# Refining an Antibody Fv Against a DUF1064 Domain-Containing Protein

The target is a DUF1064 domain-containing protein from Stenotrophomonas; the sequence shown may be one domain of it.

Target sequence: MNKTEARYAQYLDALKTAGEVDWWAFESVKLRLAKRAWFTVDFVVRYVDGHIELHEVKGRKGERYWAEEDAKLKVKFAAESFPFWRVKVVWPGAGGVWREELF

Starting antibody, VH and VL, each numbered sequentially from its own first residue: VH: EVQLVESGGGVVQPGRSLRLSCAASGFPFFLYLMHWVRQAPGKGPEWVAVINFDGSYTHSADSVKGRFTISRDNSFNTLYLQMNSLGPEDTAVYYCARSTPGFDPDIYGNIFDFWGQGTLVTVSS VL: QSVLTQPPSVSGAPGQRVTISCTGSSSNIGDDDDVHWYQQLPGRAPKLLIFDDDERASGVPDRFSGSKSGTSASLAITGLQTEDEAYYYCQSNGDNPASVVFGGGTKVTVL

Structure prediction before any mutation:
């Protein structure tokens, strides 16, 4: 777990304490996107209403985030393959506010 | 560590019912397709049933359709098999098996990467 | 539904190569149908050995390998060792996409 992921884990714990998140885990699932194409998700998040999201943490780059092209492709494939779960990229924004992009 | 522990097996007379349980731990059970697979003495495995991550989809082998019902409780990380109208042909070790995360068993739901130890069901007259 | 056919047994001396065939129909072993292999030691549950035709499961030695051609798949064990004595099962899709079929199994005997 890198520093950005550790800060996000603390944020998820705060959401858990606030009663929004029921359960979360770091790198707890490996998604099969295709033959020989696997994607380990940074965070699995279950909200108290029962819905599930998959959160991929990225480092801040300006107003957005930085990601390698193959990492972005895997996130897109995961979102297409698992439409019943929300797949998001999350990154730290200005003022310590977490930003997100839904795929 | 991933664990799957089956229970509820035993010796029963034909026509009776049993309910099997499989306690799961060490992974996010509520994301996974789960299966029951049985193995009669001296035989190869026989697939029994599949259930998707939230229980909205199930499918069973023709040999048990209408008699066996697969279900799950994601709050207790437990997989179930309700077996009704048992006959001698149902005598087997019953395994719960983990497949991949997902909703659709057609594409990626048939790799059984972890199996429990099994529980023996014997149907004898 | 189609049955996957495996030889009932194969044998080899330590250090030798053995192969196990798994033959089906185009509806369950074709270009788009993946074959998985399981090892079952005596008194144990099956354990995933090879998946997606040729991918080794975690912790499986590279002396185990899989291949597929036409409607037949093959598991090869090189450098055969006494602990490899077990039953081996192939597995693929059934006629219904949600269903699964297994081979009858092959006993590997180490001489």
């Amino acid at each position: 777990m890198n520093k950005t992921e550790a800060r996000y884990a603390q944020y998820l714990d705060a959401l858990k304490t606030a009663g929004e998140v029921d359960w979360w885990a770091f790198e707890s699932v490996k998604l099969r996107l295709a033959k020989r194409a696997w994607f380990t998700v940074d965070f699995v998040v279950r909200y108290v209403d029962g819905h599930i999201e998959l959160h991929e943490v990225k480092g801040r780059k300006g107003e957005r985030y930085w990601a390698e092209e193959d990492a972005k492709l895997k996130v897109k494939f995961a979102a297409e393959s698992f439409p019943f779960w929300r797949v998001k990229v999350v990154w730290p924004g200005a003022g310590g506010v977490w930003r997100e992009e839904l795929f | 560590e991933v664990q799957l522990v089956e229970s509820g097996g035993g010796v029963v007379q034909p026509g009776r019912s049993l309910r099997l349980s499989c306690a799961a731990s060490g992974f996010p059970f509520f994301l996974y397709l789960m299966h029951w697979v049985r193995q009669a003495p001296g035989k190869g495995p026989e697939w029994v049933a599949v259930i998707n991550f939230d229980g909205s989809y199930t499918h069973s082998a023709d040999s048990v359709k209408g008699r066996f019902t697969i279900s799950r409780d994601n709050s207790f990380n437990t997989l179930y098999l309700q077996m009704n109208s048992l006959g001698p042909e149902d005598t087997a070790v019953y395994y719960c098996a983990r497949s991949t995360p997902g909703f659709d068993p057609d594409i990626y739901g048939n790799i059984f990467d972890f199996w429990g130890q099994g529980t023996l069901v014997t149907v004898s007259s | 539904q189609s049955v996957l056919t495996q030889p009932p047994s194969v044998s080899g001396a330590p250090g030798q190569r053995v192969t196990i065939s798994c033959t089906g129909s185009s509806s369950n072993i074709g270009d788009d149908d993946d074959v998985h292999w399981y090892q079952q030691l005596p008194g144990r549950a099956p354990k995933l050995l090879i998946f997606d035709d040729d991918e080794r499961a975690s912790g499986v030695p590279d002396r185990f390998s899989g291949s597929k051609s036409g409607t037949s798949a093959s598991l090869a064990i090189t450098g055969l060792q006494t602990e490899d004595e077990a039953y081996y099962y192939c597995q693929s899709n059934g006629d219904n996409p949600a269903s699964v079929v297994f081979g009858g199994g092959t006993k590997v005997t180490v001489l």

Both the structures and the binding effects described here were computed from models, and none has been tested in the laboratory.

## CDR-H1, CDR-H3 and the acidic CDR-L2

The first variant carried two VH substitutions, P28A in CDR-H1 and G102N in CDR-H3. The predicted outcome of P28A with G102N for engagement of the target was a large loss. In the starting design, P28 lay against target W23 and S28, while G102 only grazed F82 and W85. Neither replacement could be placed reliably against the target. Alanine offers less nonpolar surface than proline, which may have contributed, but the pair was tested together and the loss cannot be assigned to either change. The starting design remained the working design.

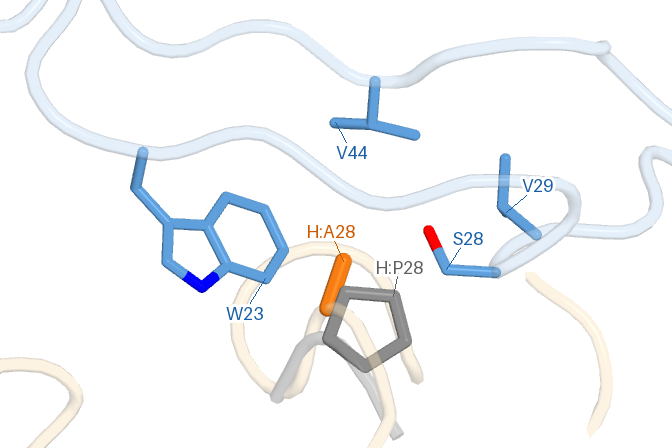
Close-up of VH P28A, with the old side chain in gray, the new one in orange and target residues W23, S28, V29 and V44 in blue. Each close-up shows one of several predicted models, with close polar atoms joined by dashes; the text counts only contacts that most of the models share.

The next variant carried the VL substitution D52S, in CDR-L2. The modeled binding outlook for D52S was likely negative. D52 had formed a salt bridge with target R32 and rested against K35; S52 had no dependable placement. Serine is uncharged, so it could not replace the acid's attraction to these basic residues, a plausible reason for the loss. D52 stayed in the working design.

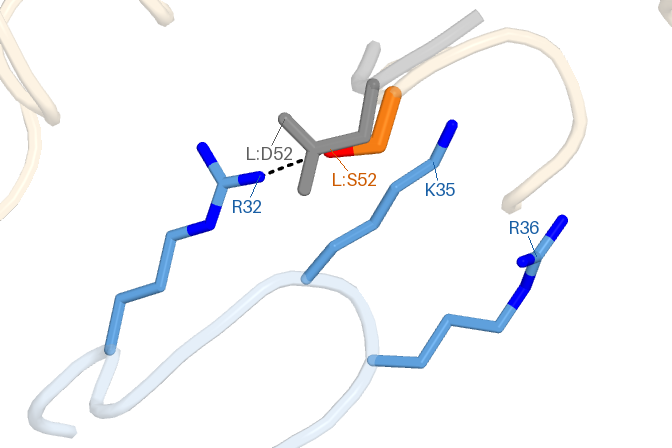
Close-up of VL D52S beside target residues R32, K35 and R36.

## CDR-H2 and CDR-H1

The next variant carried the VH substitution F53W, in CDR-H2. For F53W, the model expected binding to rise. F53 had packed against target F84 and W85. W53 kept both neighbors and added I52, while VH F103 also gained contact with F82. Tryptophan's larger aromatic surface probably suited this nonpolar patch. F53W was carried forward into the working design.

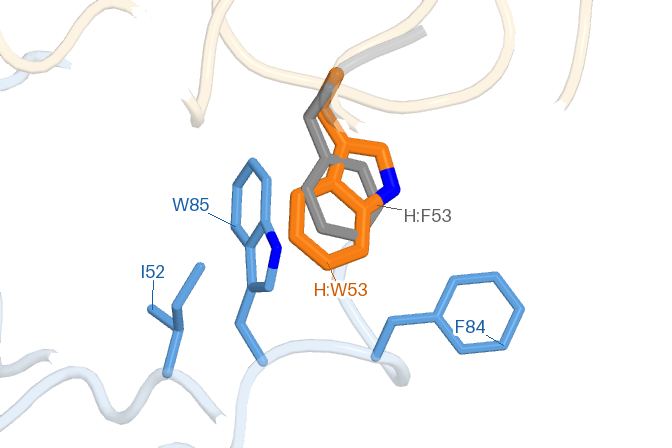
Close-up of VH F53W beside target residues I52, F84 and W85.

The next variant carried the VH substitution Y32N, in CDR-H1. The predicted outcome of Y32N for engagement of the target was a large loss. Y32 had covered target V29, and N32 could not be positioned with confidence. Asparagine is smaller and lacks an aromatic ring, so it was probably a poor substitute beside a nonpolar valine. The working design kept Y32.

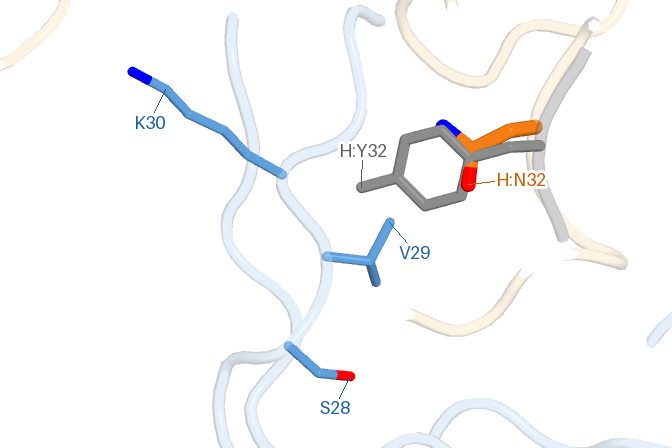
Close-up of VH Y32N beside target residues S28, V29 and K30.

## CDR-L1 and CDR-L2

The next variant carried two VL substitutions, D34E in CDR-L1 and D52E in CDR-L2. The modeled binding outlook for D34E with D52E was likely positive. D34 had paired with both R32 and K35 of the target; E34 kept only the salt bridge with R32. E52 also kept its predecessor's salt bridge with R32, and its contacts spread across R32, K35, R36 and W38. Its side chain hydrogen-bonded to W38 and to the backbone of R36, and its own backbone hydrogen-bonded to R36. Elsewhere, VH I111 lost its contact with R32. Glutamate's extra length may have helped at position 52, but this variant alone could not separate the two changes. Both were carried forward.

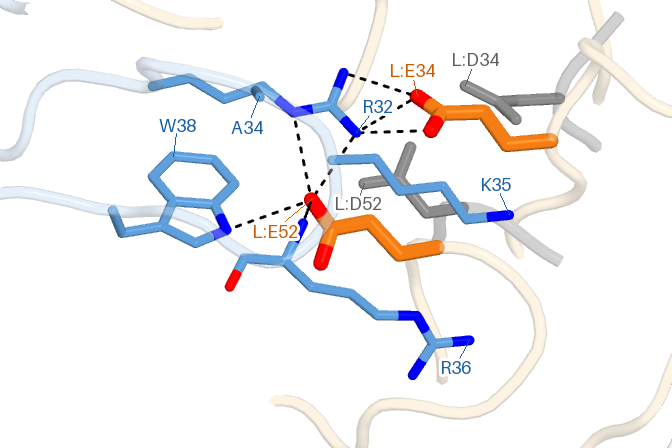
Close-up of VL D34E and D52E beside target residues R32, A34, K35, R36 and W38.

## The CDR-H3 loop

The next variant carried the VH substitution Y108N, in CDR-H3. For Y108N, the model expected binding to rise. In the working design, Y108 had hydrogen-bonded to the backbone of target S81 and packed against F82. N108 instead hydrogen-bonded to the backbone of R32. Nearby, VH I107 gained packing and a backbone hydrogen bond to R32, and VH P28 reached V29. There were costs too: VH L31 lost V29, VL E52 lost K35, and VL D53 lost its salt bridge with K35. With contacts both gained and lost, the source of the improvement was unclear. Y108N was carried forward.

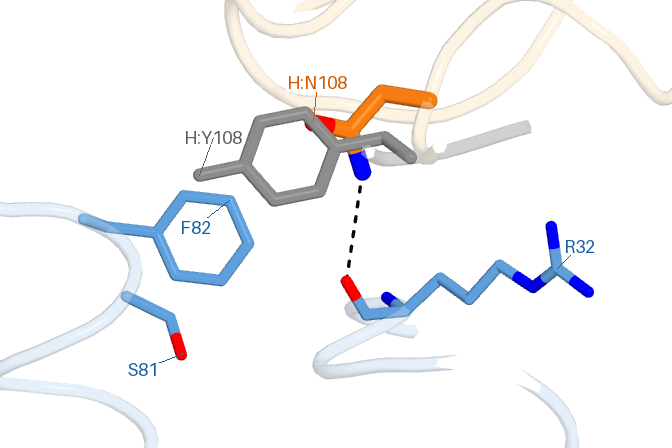
Close-up of VH Y108N beside target residues R32, S81 and F82.

The next variant carried the VH substitution F103G, also in CDR-H3. The predicted outcome of F103G for engagement of the target was an improvement. F103 had packed against target F82, P83 and F84, whereas G103 made only slight contact with F84. The contacts do not explain this gain, since a sizable nonpolar contact disappeared and nothing visible replaced it. F103G was carried forward.

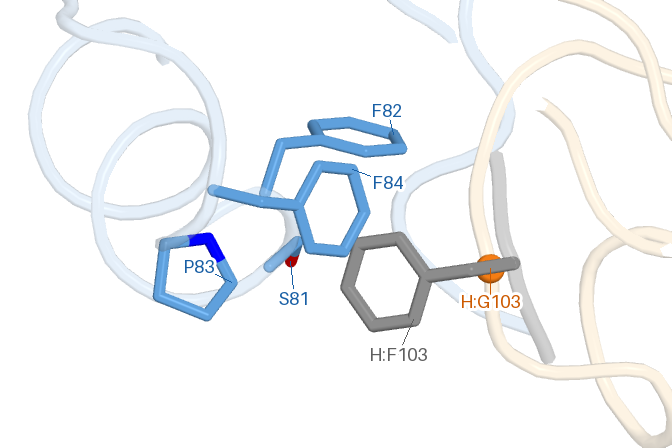
Close-up of VH F103G beside target residues S81, F82, P83 and F84.

The next variant carried the VH substitution D113F, near the end of CDR-H3. The modeled binding outlook for D113F was likely neutral. D113 had no stable contact with the target. F113 packed against W38, and VH N108 picked up contact with F82, yet neither addition shifted the prediction. The working design kept D113.

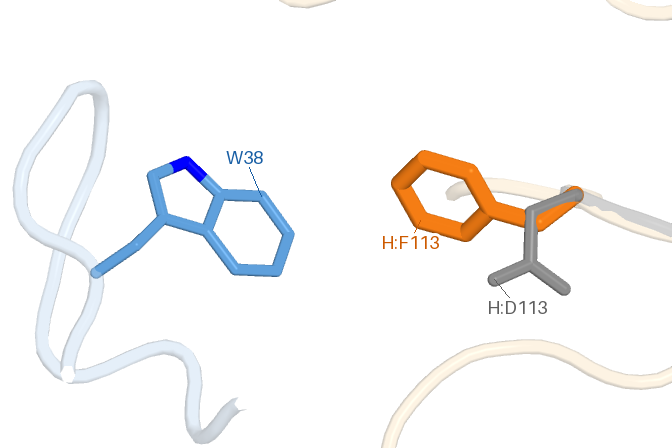
Close-up of VH D113F beside target residue W38.

The next variant carried the VH substitution N108A, at the position previously changed from tyrosine. For N108A, the model expected binding to hold. The side chain of N108 had hydrogen-bonded to the backbone of target R32; A108 made a hydrogen bond to R32 through its own backbone instead. VL E52 lost its packing against R32. Alanine has no polar side-chain group, so the asparagine side chain's hydrogen bond was apparently not essential here. The working design kept N108.

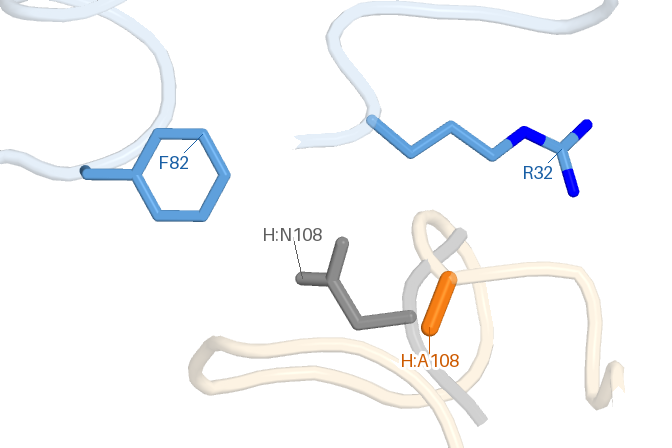
Close-up of VH N108A beside target residues R32 and F82.

The next variant carried two VH substitutions, L31E in CDR-H1 and T100M in CDR-H3. The predicted outcome of L31E with T100M for engagement of the target was a large loss. L31 had packed against target V44, I52 and W85, and T100 against W38. Neither new side chain found a trustworthy position. Placing a charged glutamate among nonpolar residues was a likely problem, though this paired test could not clear T100M of blame. Both original residues stayed.

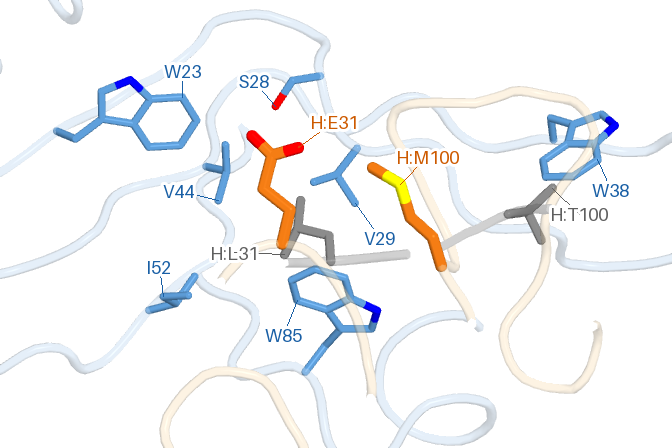
Close-up of VH L31E and T100M beside target residues W23, S28, V29, W38, V44, I52 and W85.

## The light-chain acids

The next variant carried the VL substitution E52D, in CDR-L2. The modeled binding outlook for E52D was likely negative. D52 retained the salt bridge with target R32 but lost the packing against R32, R36 and W38, along with the hydrogen bonds to R36 and W38. VH N108 gained contact with F82. Both residues are acidic, so the shorter side chain's reduced reach was the probable reason. This variant isolated position 52 and supported glutamate there. The working design kept E52.

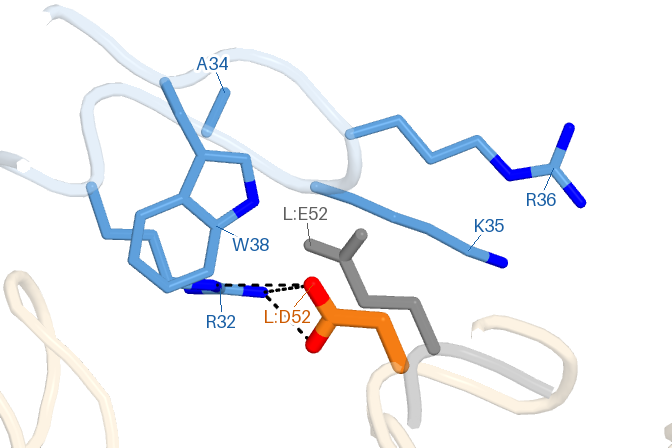
Close-up of VL E52D beside target residues R32, A34, K35, R36 and W38.

The next variant carried the VL substitution D33G, in CDR-L1. For D33G, the model expected binding to hold. Both D33 and G33 made only marginal contact with target K35, and VH P101 gained contact with K30. Since D33 had engaged the target so little, removing its charge probably cost little. The working design kept D33.

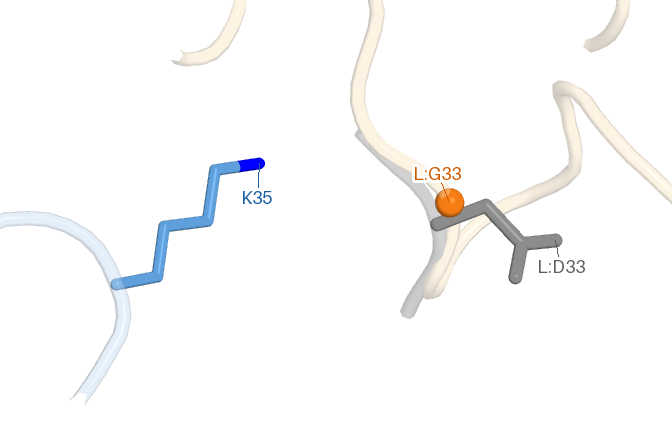
Close-up of VL D33G beside target residue K35.

## The nonpolar contacts of CDR-H1 and CDR-H3

The next variant carried the VH substitution L31Q, in CDR-H1. The predicted outcome of L31Q for engagement of the target was a large loss. L31 had packed against target V44, I52 and W85; Q31 could not be placed reliably. Glutamine is uncharged but polar, so polarity alone may have been enough to disfavor it here. The working design kept L31.

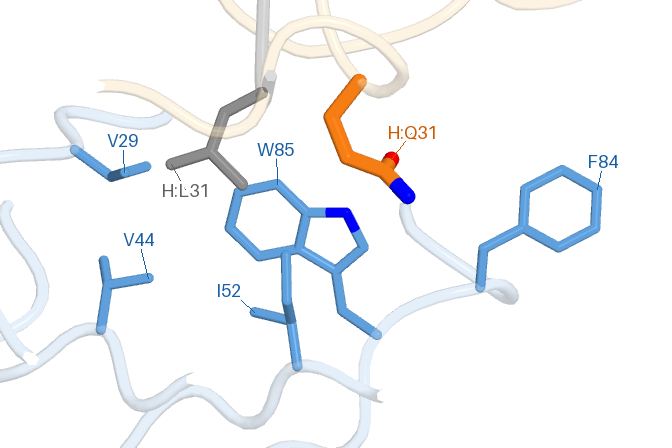
Close-up of VH L31Q beside target residues V29, V44, I52, F84 and W85.

The next variant carried the VH substitution P101E, in CDR-H3. The modeled binding outlook for P101E was strongly negative. P101 had packed against target V29, L31 and W85, and E101 had no well-defined position. A charged side chain was probably unsuited to these nonpolar neighbors. The working design kept P101.

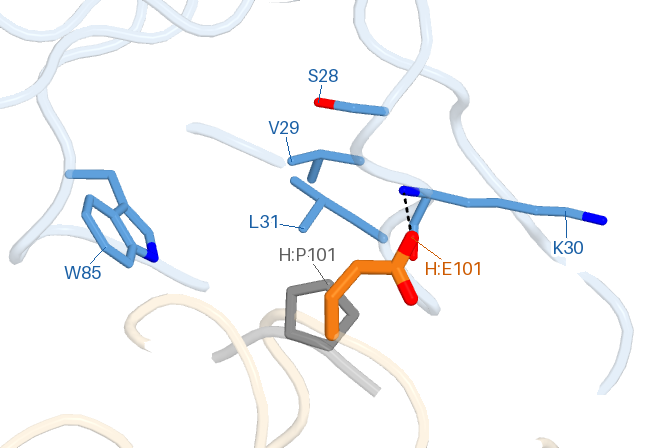
Close-up of VH P101E beside target residues S28, V29, K30, L31 and W85.

The next variant carried the VH substitution I111D, in CDR-H3. For I111D, the model expected binding to fall sharply. I111 had packed against target R32 and W38. D111 held no stable contact, and VL E52 lost its packing against R32 and R36. Losing nonpolar surface beside W38 probably outweighed any attraction between the new acid and R32. The working design kept I111.

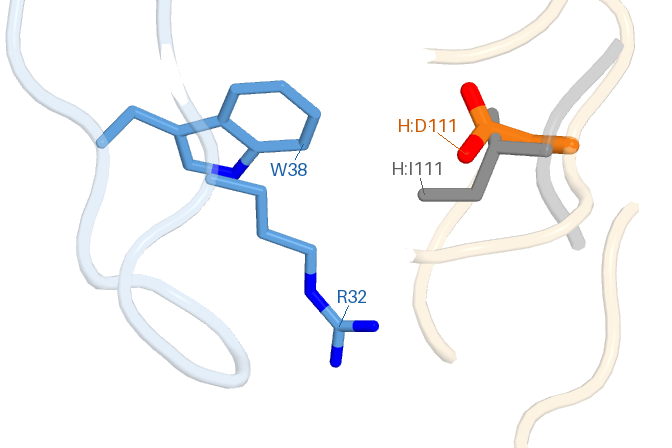
Close-up of VH I111D beside target residues R32 and W38.

## The overall best design

The best design combined VH F53W, F103G and Y108N with VL D34E and D52E. It was predicted to bind far better than the starting antibody, through a confidently modeled interface.

Final antibody, VH and VL: VH: EVQLVESGGGVVQPGRSLRLSCAASGFPFFLYLMHWVRQAPGKGPEWVAVINWDGSYTHSADSVKGRFTISRDNSFNTLYLQMNSLGPEDTAVYYCARSTPGGDPDINGNIFDFWGQGTLVTVSS VL: QSVLTQPPSVSGAPGQRVTISCTGSSSNIGDDDEVHWYQQLPGRAPKLLIFEDDERASGVPDRFSGSKSGTSASLAITGLQTEDEAYYYCQSNGDNPASVVFGGGTKVTVL

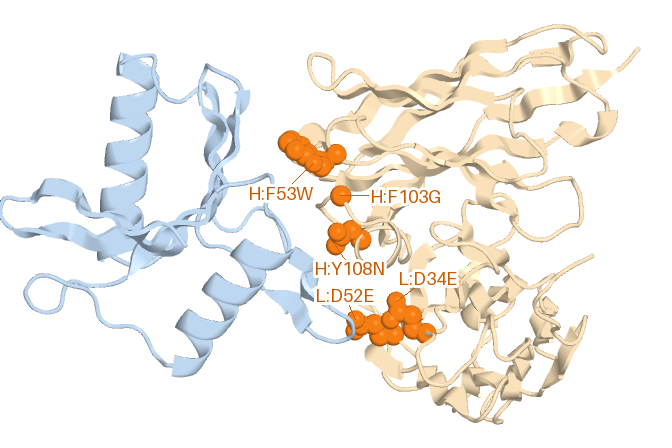
The whole final complex, with the target in pale blue, the binder in pale orange and the side chains that differ from the start as orange spheres.

## What this target wants from a binder

The predictions favored a nonpolar heavy-chain surface joined to an acidic light-chain edge. In VH, L31 faced target V44, I52 and W85, and both polar replacements that were tried there were strongly disfavored, although one was tested alongside T100M. P101 and I111 also favored nonpolar side chains, and the acids tried there were predicted to be costly. Y32 was preferred over asparagine beside V29, and tryptophan was preferred over phenylalanine at position 53, near I52, F84 and W85.

In VL, position 52 favored an acid that could reach R32, R36 and W38: glutamate outperformed aspartate, and serine was worse than aspartate. E34 also paired with R32, but its separate value was never established. D53, D54 and E55 all formed salt bridges with R36 in the final model, which suggests keeping negative charge there, though none was varied. VL K68 sat near K35, so adding more positive charge on this side looks unwise.

More contact did not always mean a better prediction. Glycine was favored over phenylalanine at VH 103 for reasons the contacts do not show. At VH 108, asparagine was favored over tyrosine, yet alanine did about as well as asparagine. The predictions therefore favor protecting the nonpolar VH contacts and the acid at VL 52, avoiding polar or charged replacements at VH 31 and acids at VH 101 and 111, and treating VH 108, VH 113 and VL 33 as more tolerant of the changes tried.